Target: a DUF2314 domain-containing protein from Sphingomonadales.

Target sequence: MHAAIVAAKRSLPVFFGHATSPGPGESNFIVKYDVVPEDKTEFVWAEVISHRGDVTIARILNTPADRRFKLGDQVTIRDAQIIDWGYFRDGKMQGGTTMRVLIGRMELAEARKMLNRLGW

Starting nanobody, numbered sequentially along the chain: QVQLQESGGGLVQAGGSLRLSCAASAALDFRYITGWYRQAPGKERAAAAAANSGGITDAADSVKGRFTISRDNAKNTVYLQMNSLKPEDTAVYYCAALDILEDVTVYWGQGTQVTVSS

The predicted pose of the binder on its target:
């Protein structure tokens, strides 16, 4: 898990290059971020609306435990809060390194093989 | 969280066809990988077919060429077309939705019985 987070953070500039200027067949640009970095760690996914400098405007895709936020809220995210990213290209997930760790832990090998063939 | 309800199961003779339906309580957007699993008596639940939001599909080797999964996003419904059915296909069939954004959480339907008689 930690290595997946390090890899995702290092490649954020590449991700934002795609997210701000999407190529053909690219869609659904998402980040996983630390909701309140100064408090208990909670991560949620949000879909990128815009990015400039080290600031991302995004819409939350999970129901956070922190009651100050809710599913669908528009939020401001700093790069330092981000631990993973992903997007789809021609129906296949790009990035999502923390997701791939979780998929690799699934017990059913046949299910894992299907997910890999589906781009995961 | 999404709720799933299967329908379309029943008794069919070998060589016949069935179409299973799975109604979802919420939109099946890009975050969901949808699938059909089956459990025969005395066996573990096994994957039969799966589809991602981008239209890429796969099926288990035992059903390749016979079973086809599809999604109708306008109806929030997933289908399993089962052709050339064999007695070995007899099982409870479960619809599943894997939420990639909720730590790969799997939501299950209640199951529908498919019985293939020779």
């Amino acid at each position: 898990m930690h290595a997946a987070i390090v890899a995702a953070k290092r490649s954020l500039p590449v991700f934002f290059g795609h997210a701000t200027s999407p190529g053909p067949g690219e869609s659904n640009f998402i980040v996983k971020y630390d909701v309140v970095p100064e408090d208990k760690t909670e991560f949620v996914w949000a879909e990128v609306i815009s990015h400039r400098g080290d600031v991302t405007i995004a819409r939350i895709l999970n129901t956070p435990a922190d009651r100050r936020f809710k599913l669908g809220d528009q939020v401001t995210i700093r790069d330092a809060q981000i631990i993973d990213w992903g997007y789809f290209r021609d129906g296949k997930m790009q990035g999502g390194t923390t997701m791939r760790v979780l998929i690799g832990r699934m017990e059913l090998a046949e299910a894992r093989k299907m997910l890999n063939r589906l781009g995961w | 969280q999404v709720q799933l309800q299967e329908s379309g199961g029943g008794l069919v003779q070998a060589g016949g066809s069935l179409r299973l339906s799975c109604a979802a309580s919420a939109a099946l957007d890009f975050r969901y990988i949808t699938g059909w699993y089956r459990q025969a008596p005395g066996k573990e639940r096994a994957a039969a077919a799966a589809a991602n939001s981008g239209g890429i599909t796969d099926a288990a080797d035992s059903v390749k060429g016979r079973f086809t999964i599809s999604r109708d996003n306008a109806k929030n419904t997933v289908y399993l077309q089962m052709n050339s059915l064999k007695p070995e296909d007899t099982a409870v069939y479960y619809c599943a939705a894997l939420d990639i954004l909720e730590d790969v959480t799997v939501y299950w339907g209640q199951g529908t019985q498919v019985t293939v008689s020779s």

All structures and outcomes here are computed predictions, and none has been confirmed by experiment.

## Trial 1: F30W

Against the starting design, the predicted binding outcome for F30W is a gain. In CDR1, Trp30 rests against the same target residues as Phe30 did: Asn28, Ile30, Leu61 and Phe88. Its larger ring probably covers this mostly hydrophobic patch more fully. The variant becomes the current lead.

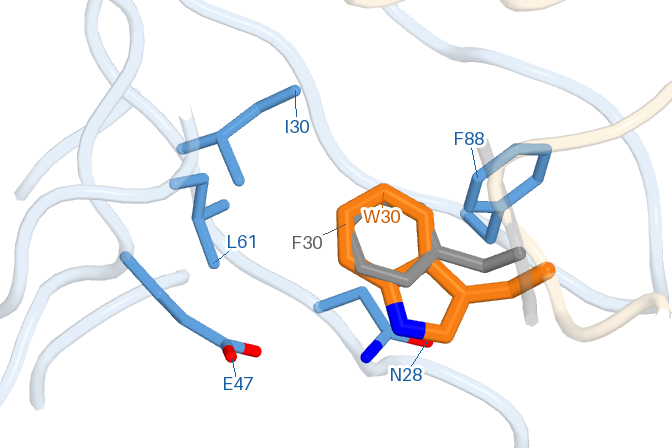
F30W near target Asn28, Ile30, Leu61 and Phe88, with the old side chain gray, the new one orange and target residues blue. Here and below, any dashes link polar atoms that lie close in one sampled model; the text follows the consensus of the predictions, so the two can differ.

## Trial 2: L101D

For L101D, the predicted call is much worse. Leu101 in CDR3 lies against target Trp45 and Leu61, while its backbone hydrogen-bonds to Asn62. With aspartate, the binder has no reliable placement, plausibly because a charge is costly to bury among nonpolar side chains.

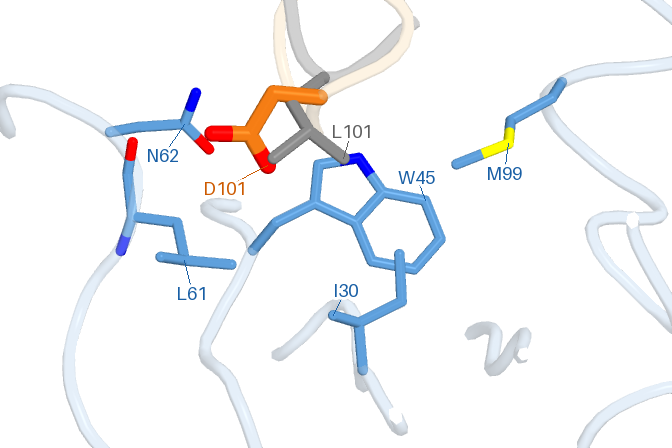
L101D laid onto the earlier pose, near target Trp45, Leu61 and Asn62.

## Trial 3: V104P

Here V104P lowers predicted binding. Val104 in CDR3 meets target Leu102, Ile103 and Met106, and proline loses Ile103. Framework contacts also disappear, from Tyr37 to target Leu108 and from Ala47 to target Glu110 and Met114. Proline's constrained backbone may shift how the binder sits.

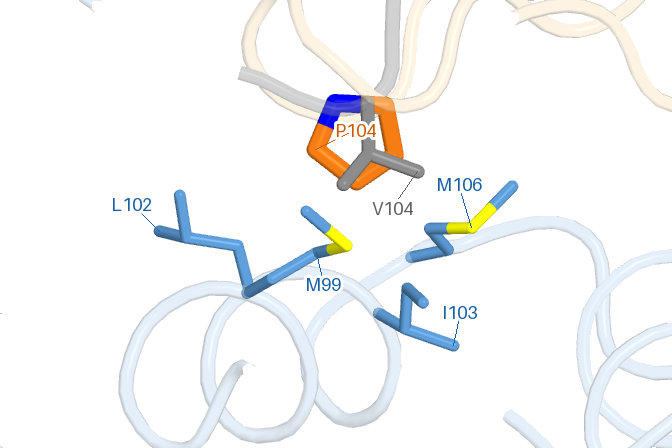
V104P near target Leu102, Ile103 and Met106.

## Trial 4: R31S

With R31S, the binder is predicted to underperform the current lead. Arg31 in CDR1 hydrogen-bonds to the backbone of target Leu61, whereas serine makes no consistent contact. This comparison alone cannot show whether the missing bond causes the drop.

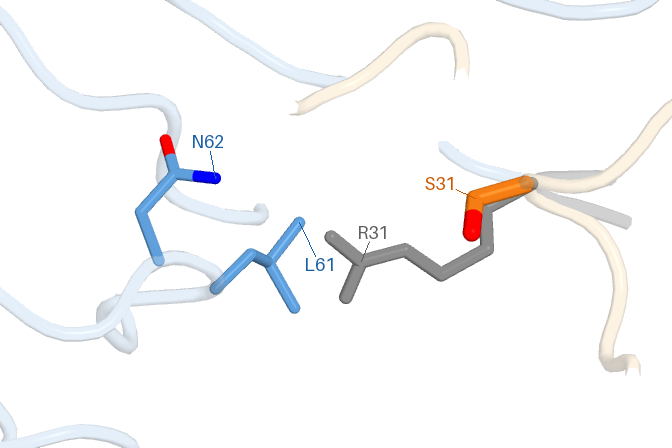
R31S near target Leu61 and Asn62.

## Trial 5: L101F

The model suggests that L101F leaves affinity far lower than before. Phenylalanine keeps target Trp45 and the backbone bond to Asn62, but trades Leu61 for Ile30, Met99 and Trp120. Binder Glu102 switches its hydrogen bond from target Asn62 to the Thr63 backbone. The ring may be too bulky to leave CDR3 properly seated.

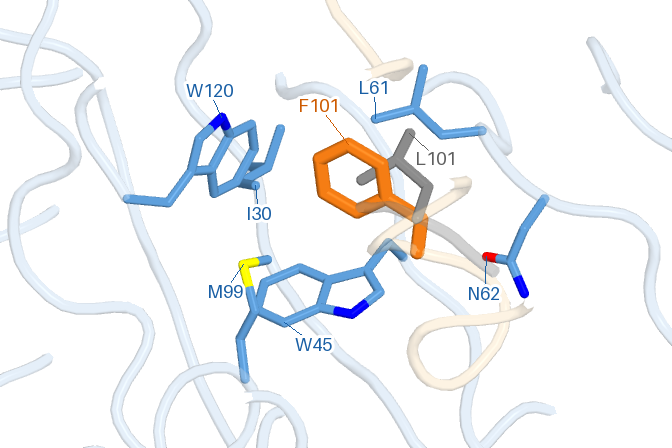
L101F near target Ile30, Trp45, Leu61, Met99 and Trp120.

## Trial 6: L98R

Relative to the current lead, the expected result of L98R is a loss. Leu98 in CDR3 sits against target Leu115, which arginine only grazes, and binder Tyr37 loses target Leu108. A long, charged side chain seems poorly suited to this hydrophobic helical surface.

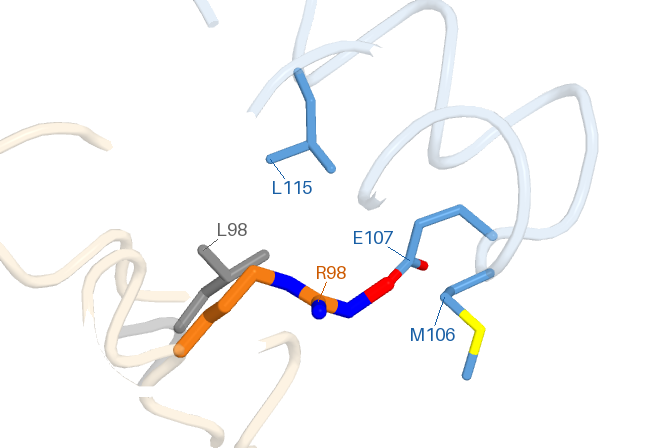
L98R near target Met106, Glu107 and Leu115.

## Trial 7: W30S

The computed verdict on W30S is far worse. The tryptophan spans target Asn28, Ile30, Leu61 and Phe88, and with serine the model cannot dock the binder with confidence. A small polar side chain presumably leaves this patch uncovered, suggesting that the ring is an anchor.

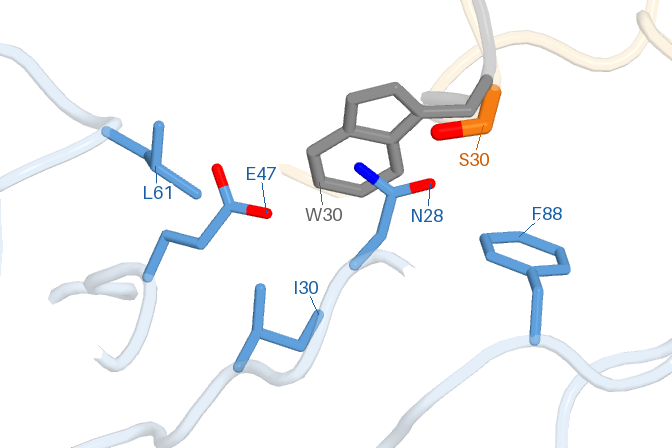
W30S laid onto the earlier pose, near target Asn28, Ile30, Leu61 and Phe88.

## Trial 8: D58V

D58V raises predicted binding. Asp58 in CDR2 contacts target Met114 and forms a salt bridge with Arg117. Valine gives up the bridge, still touches both residues and adds Leu118. Binder Ala59 gains a backbone hydrogen bond to Arg117, while binder Asn52 loses its bond to the Leu118 backbone. Nonpolar contact with this helix appears to be worth more than the charge pair. The mutation joins F30W in the current lead.

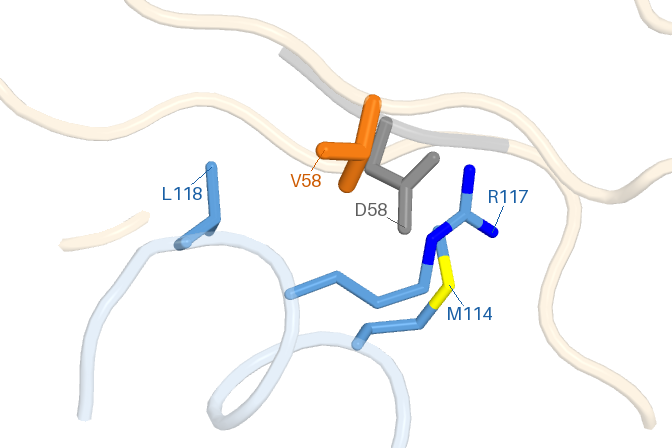
D58V near target Met114, Arg117 and Leu118.

## Trial 9: W30F

Carrying W30F, the binder is expected to fall short of the current lead. Phenylalanine meets the same target residues, Asn28, Ile30, Leu61 and Phe88, so the likely difference is again the area covered. The predicted preference for tryptophan holds with Val58 present.

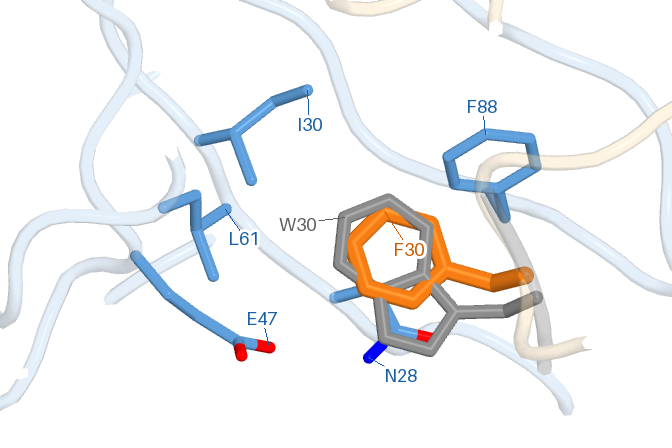
W30F near target Asn28, Ile30, Leu61 and Phe88.

## Trial 10: I56V

Modelling suggests that I56V reduces affinity. Ile56 in CDR2 leans on target Lys92, while valine contacts Leu118 instead. Isoleucine's extra carbon may be what lets it reach the lysine, and the substitute contact apparently does not compensate.

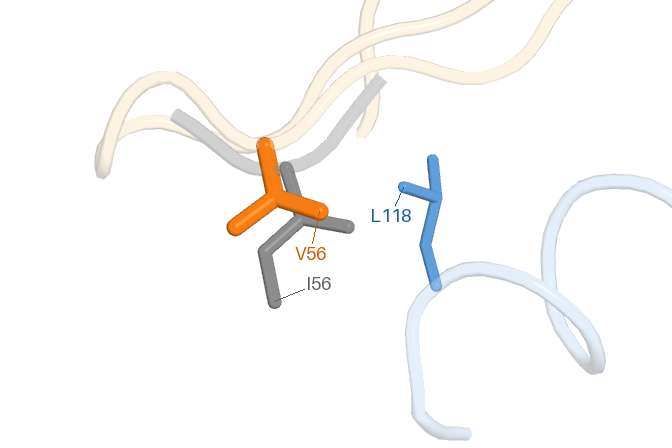
I56V near target Leu118, with the old binder laid onto the new pose.

## Trial 11: I33G

The predicted outcome for I33G is a large loss against the current lead. Ile33 in CDR1 nestles against target Leu115 and Trp120, and glycine holds neither. Binder Asn52 picks up Trp120 and a bond to the Leu118 backbone, but a hydrophobic gap probably remains.

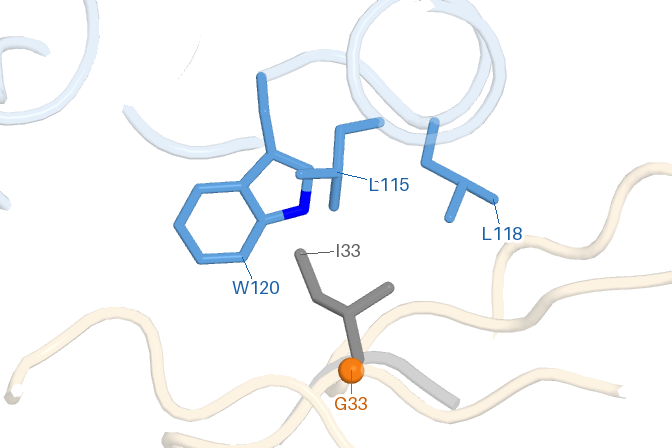
I33G near target Leu115, Leu118 and Trp120.

## Trial 12: L101F

For L101F, now alongside Val58, the predicted call is much worse. The ring exchanges target Leu61 for Ile30 and Met99, and binder Glu102 again moves its bond from target Asn62 to Thr63. Binder Ile56 loses target Lys92, binder Ile100 swaps target Phe88 for Leu115, and binder Ile33 gains target Leu118. Together with the aspartate result, this suggests that position 101 needs both nonpolar character and a leucine-like shape.

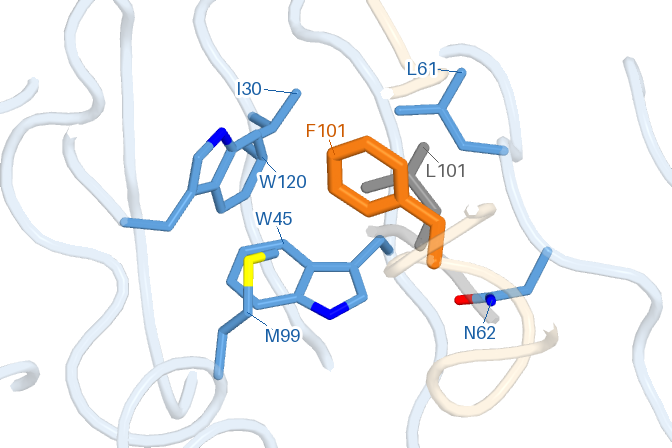
L101F near target Ile30, Trp45, Leu61, Asn62 and Met99.

## Trial 13: A51M

Here A51M improves modelled binding. At this CDR2 position, alanine and methionine both only brush target Leu118, so the contacts do not explain the gain. The current lead now carries Met51 along with Trp30 and Val58.

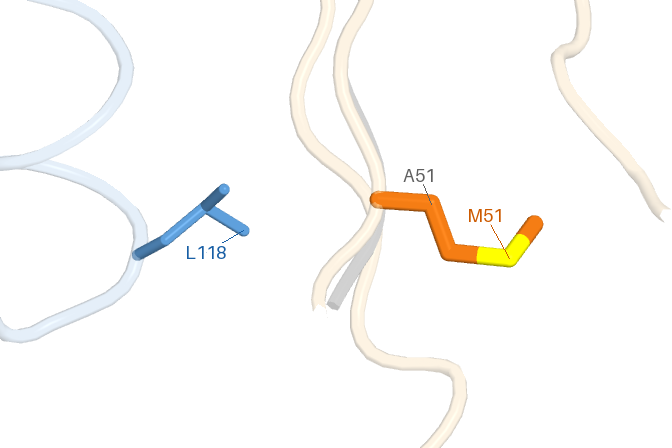
A51M near target Leu118.

## Trial 14: I100V

With I100V, the binder is predicted to trail the current lead by a wide margin. Ile100 in CDR3 fits among target Phe88, Met99 and Trp120, and valine no longer reaches Phe88. So large an effect from removing one carbon suggests a pocket that needs close filling.

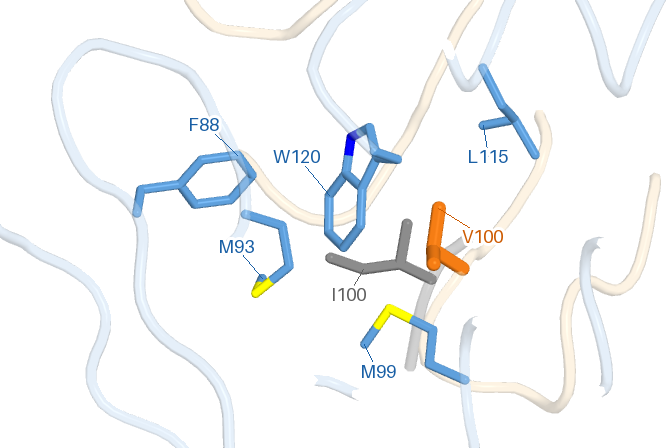
I100V near target Phe88, Met99 and Trp120.

## Trial 15: R31E

The model suggests that R31E leaves affinity about where it was. Glutamate loses Arg31's hydrogen bond to the target Leu61 backbone and forms no lasting contact. Serine lost the same bond in an earlier lead and did worse, so the contacts do not account for the difference, and the bond appears dispensable here. The current lead keeps Arg31.

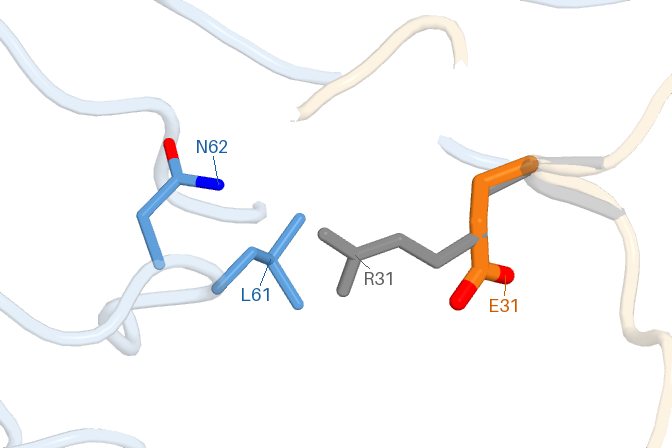
R31E near target Leu61 and Asn62.

## Trial 16: E102M

Compared with the current lead, E102M gives a large predicted loss. Glu102 in CDR3 hydrogen-bonds to target Asn62, which methionine merely skims. Binder Ala47 also loses its backbone bond to target Glu110. The polar link may help position the binder, which would fit its loss in both L101F trials.

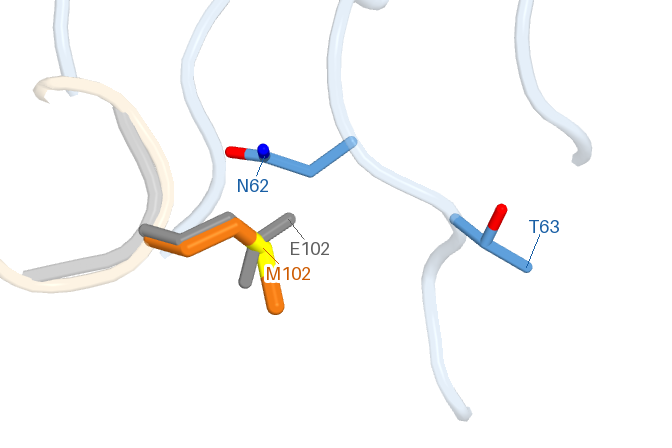
E102M near target Asn62 and Thr63.

## Trial 17: G54Y

The computed call on G54Y is far worse. Gly54 in CDR2 hardly meets target Gly91. Tyrosine contacts Gly91 and Phe88 and hydrogen-bonds to Ser27 and Asn28. Binder Ile56 adds target Gly91 and Leu118, and binder Val104 adds target Met106. These extra contacts do not explain the drop, though the loop may need a backbone shape that glycine adopts more easily.

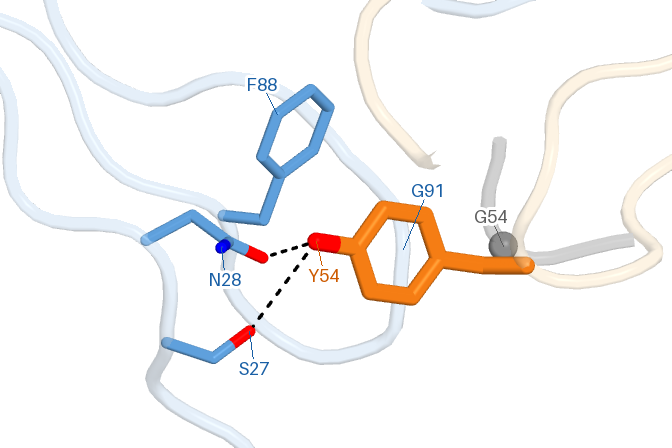
G54Y near target Ser27, Asn28, Phe88 and Gly91.

## The resulting design

The best design overall is F30W/A51M/D58V, with a confidently modelled interface and far better predicted binding than the starting nanobody.

Final sequence: QVQLQESGGGLVQAGGSLRLSCAASAALDWRYITGWYRQAPGKERAAAAAMNSGGITVAADSVKGRFTISRDNAKNTVYLQMNSLKPEDTAVYYCAALDILEDVTVYWGQGTQVTVSS

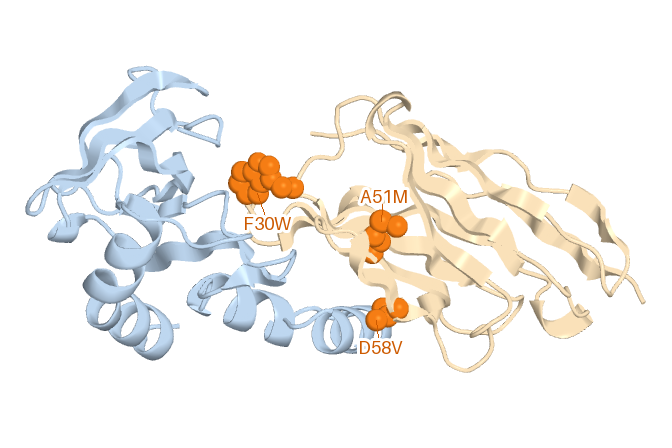
The whole final complex, with the target pale blue, the binder pale orange and the F30W/A51M/D58V side chains as orange spheres.

## What the target wants

The predictions favor closely fitted hydrophobic side chains. Binder position 30 does best with tryptophan over target Ile30, Leu61 and Phe88. Binder Ile100 suits the pocket of target Phe88, Met99 and Trp120, and binder Leu101 suits target Trp45 and Leu61. Along the target's helices, the preferred binder residues are Ile33 and Leu98 at Leu115, Val104 at Leu102 and Ile103, and Val58 at Met114, Arg117 and Leu118.

Elsewhere on the binder, the predictions favor Ile56 against target Lys92, a hydrogen-bonding Glu102 beside target Asn62, and Met51 for reasons that remain unclear. Position 31 accepts arginine or glutamate, while serine fares worse.

They argue against shrinking binder positions 30, 33, 56 or 100, placing a charge at 98 or 101, using proline at 104, and adding aromatic bulk at 54 or 101, even when the ring reaches more of the target.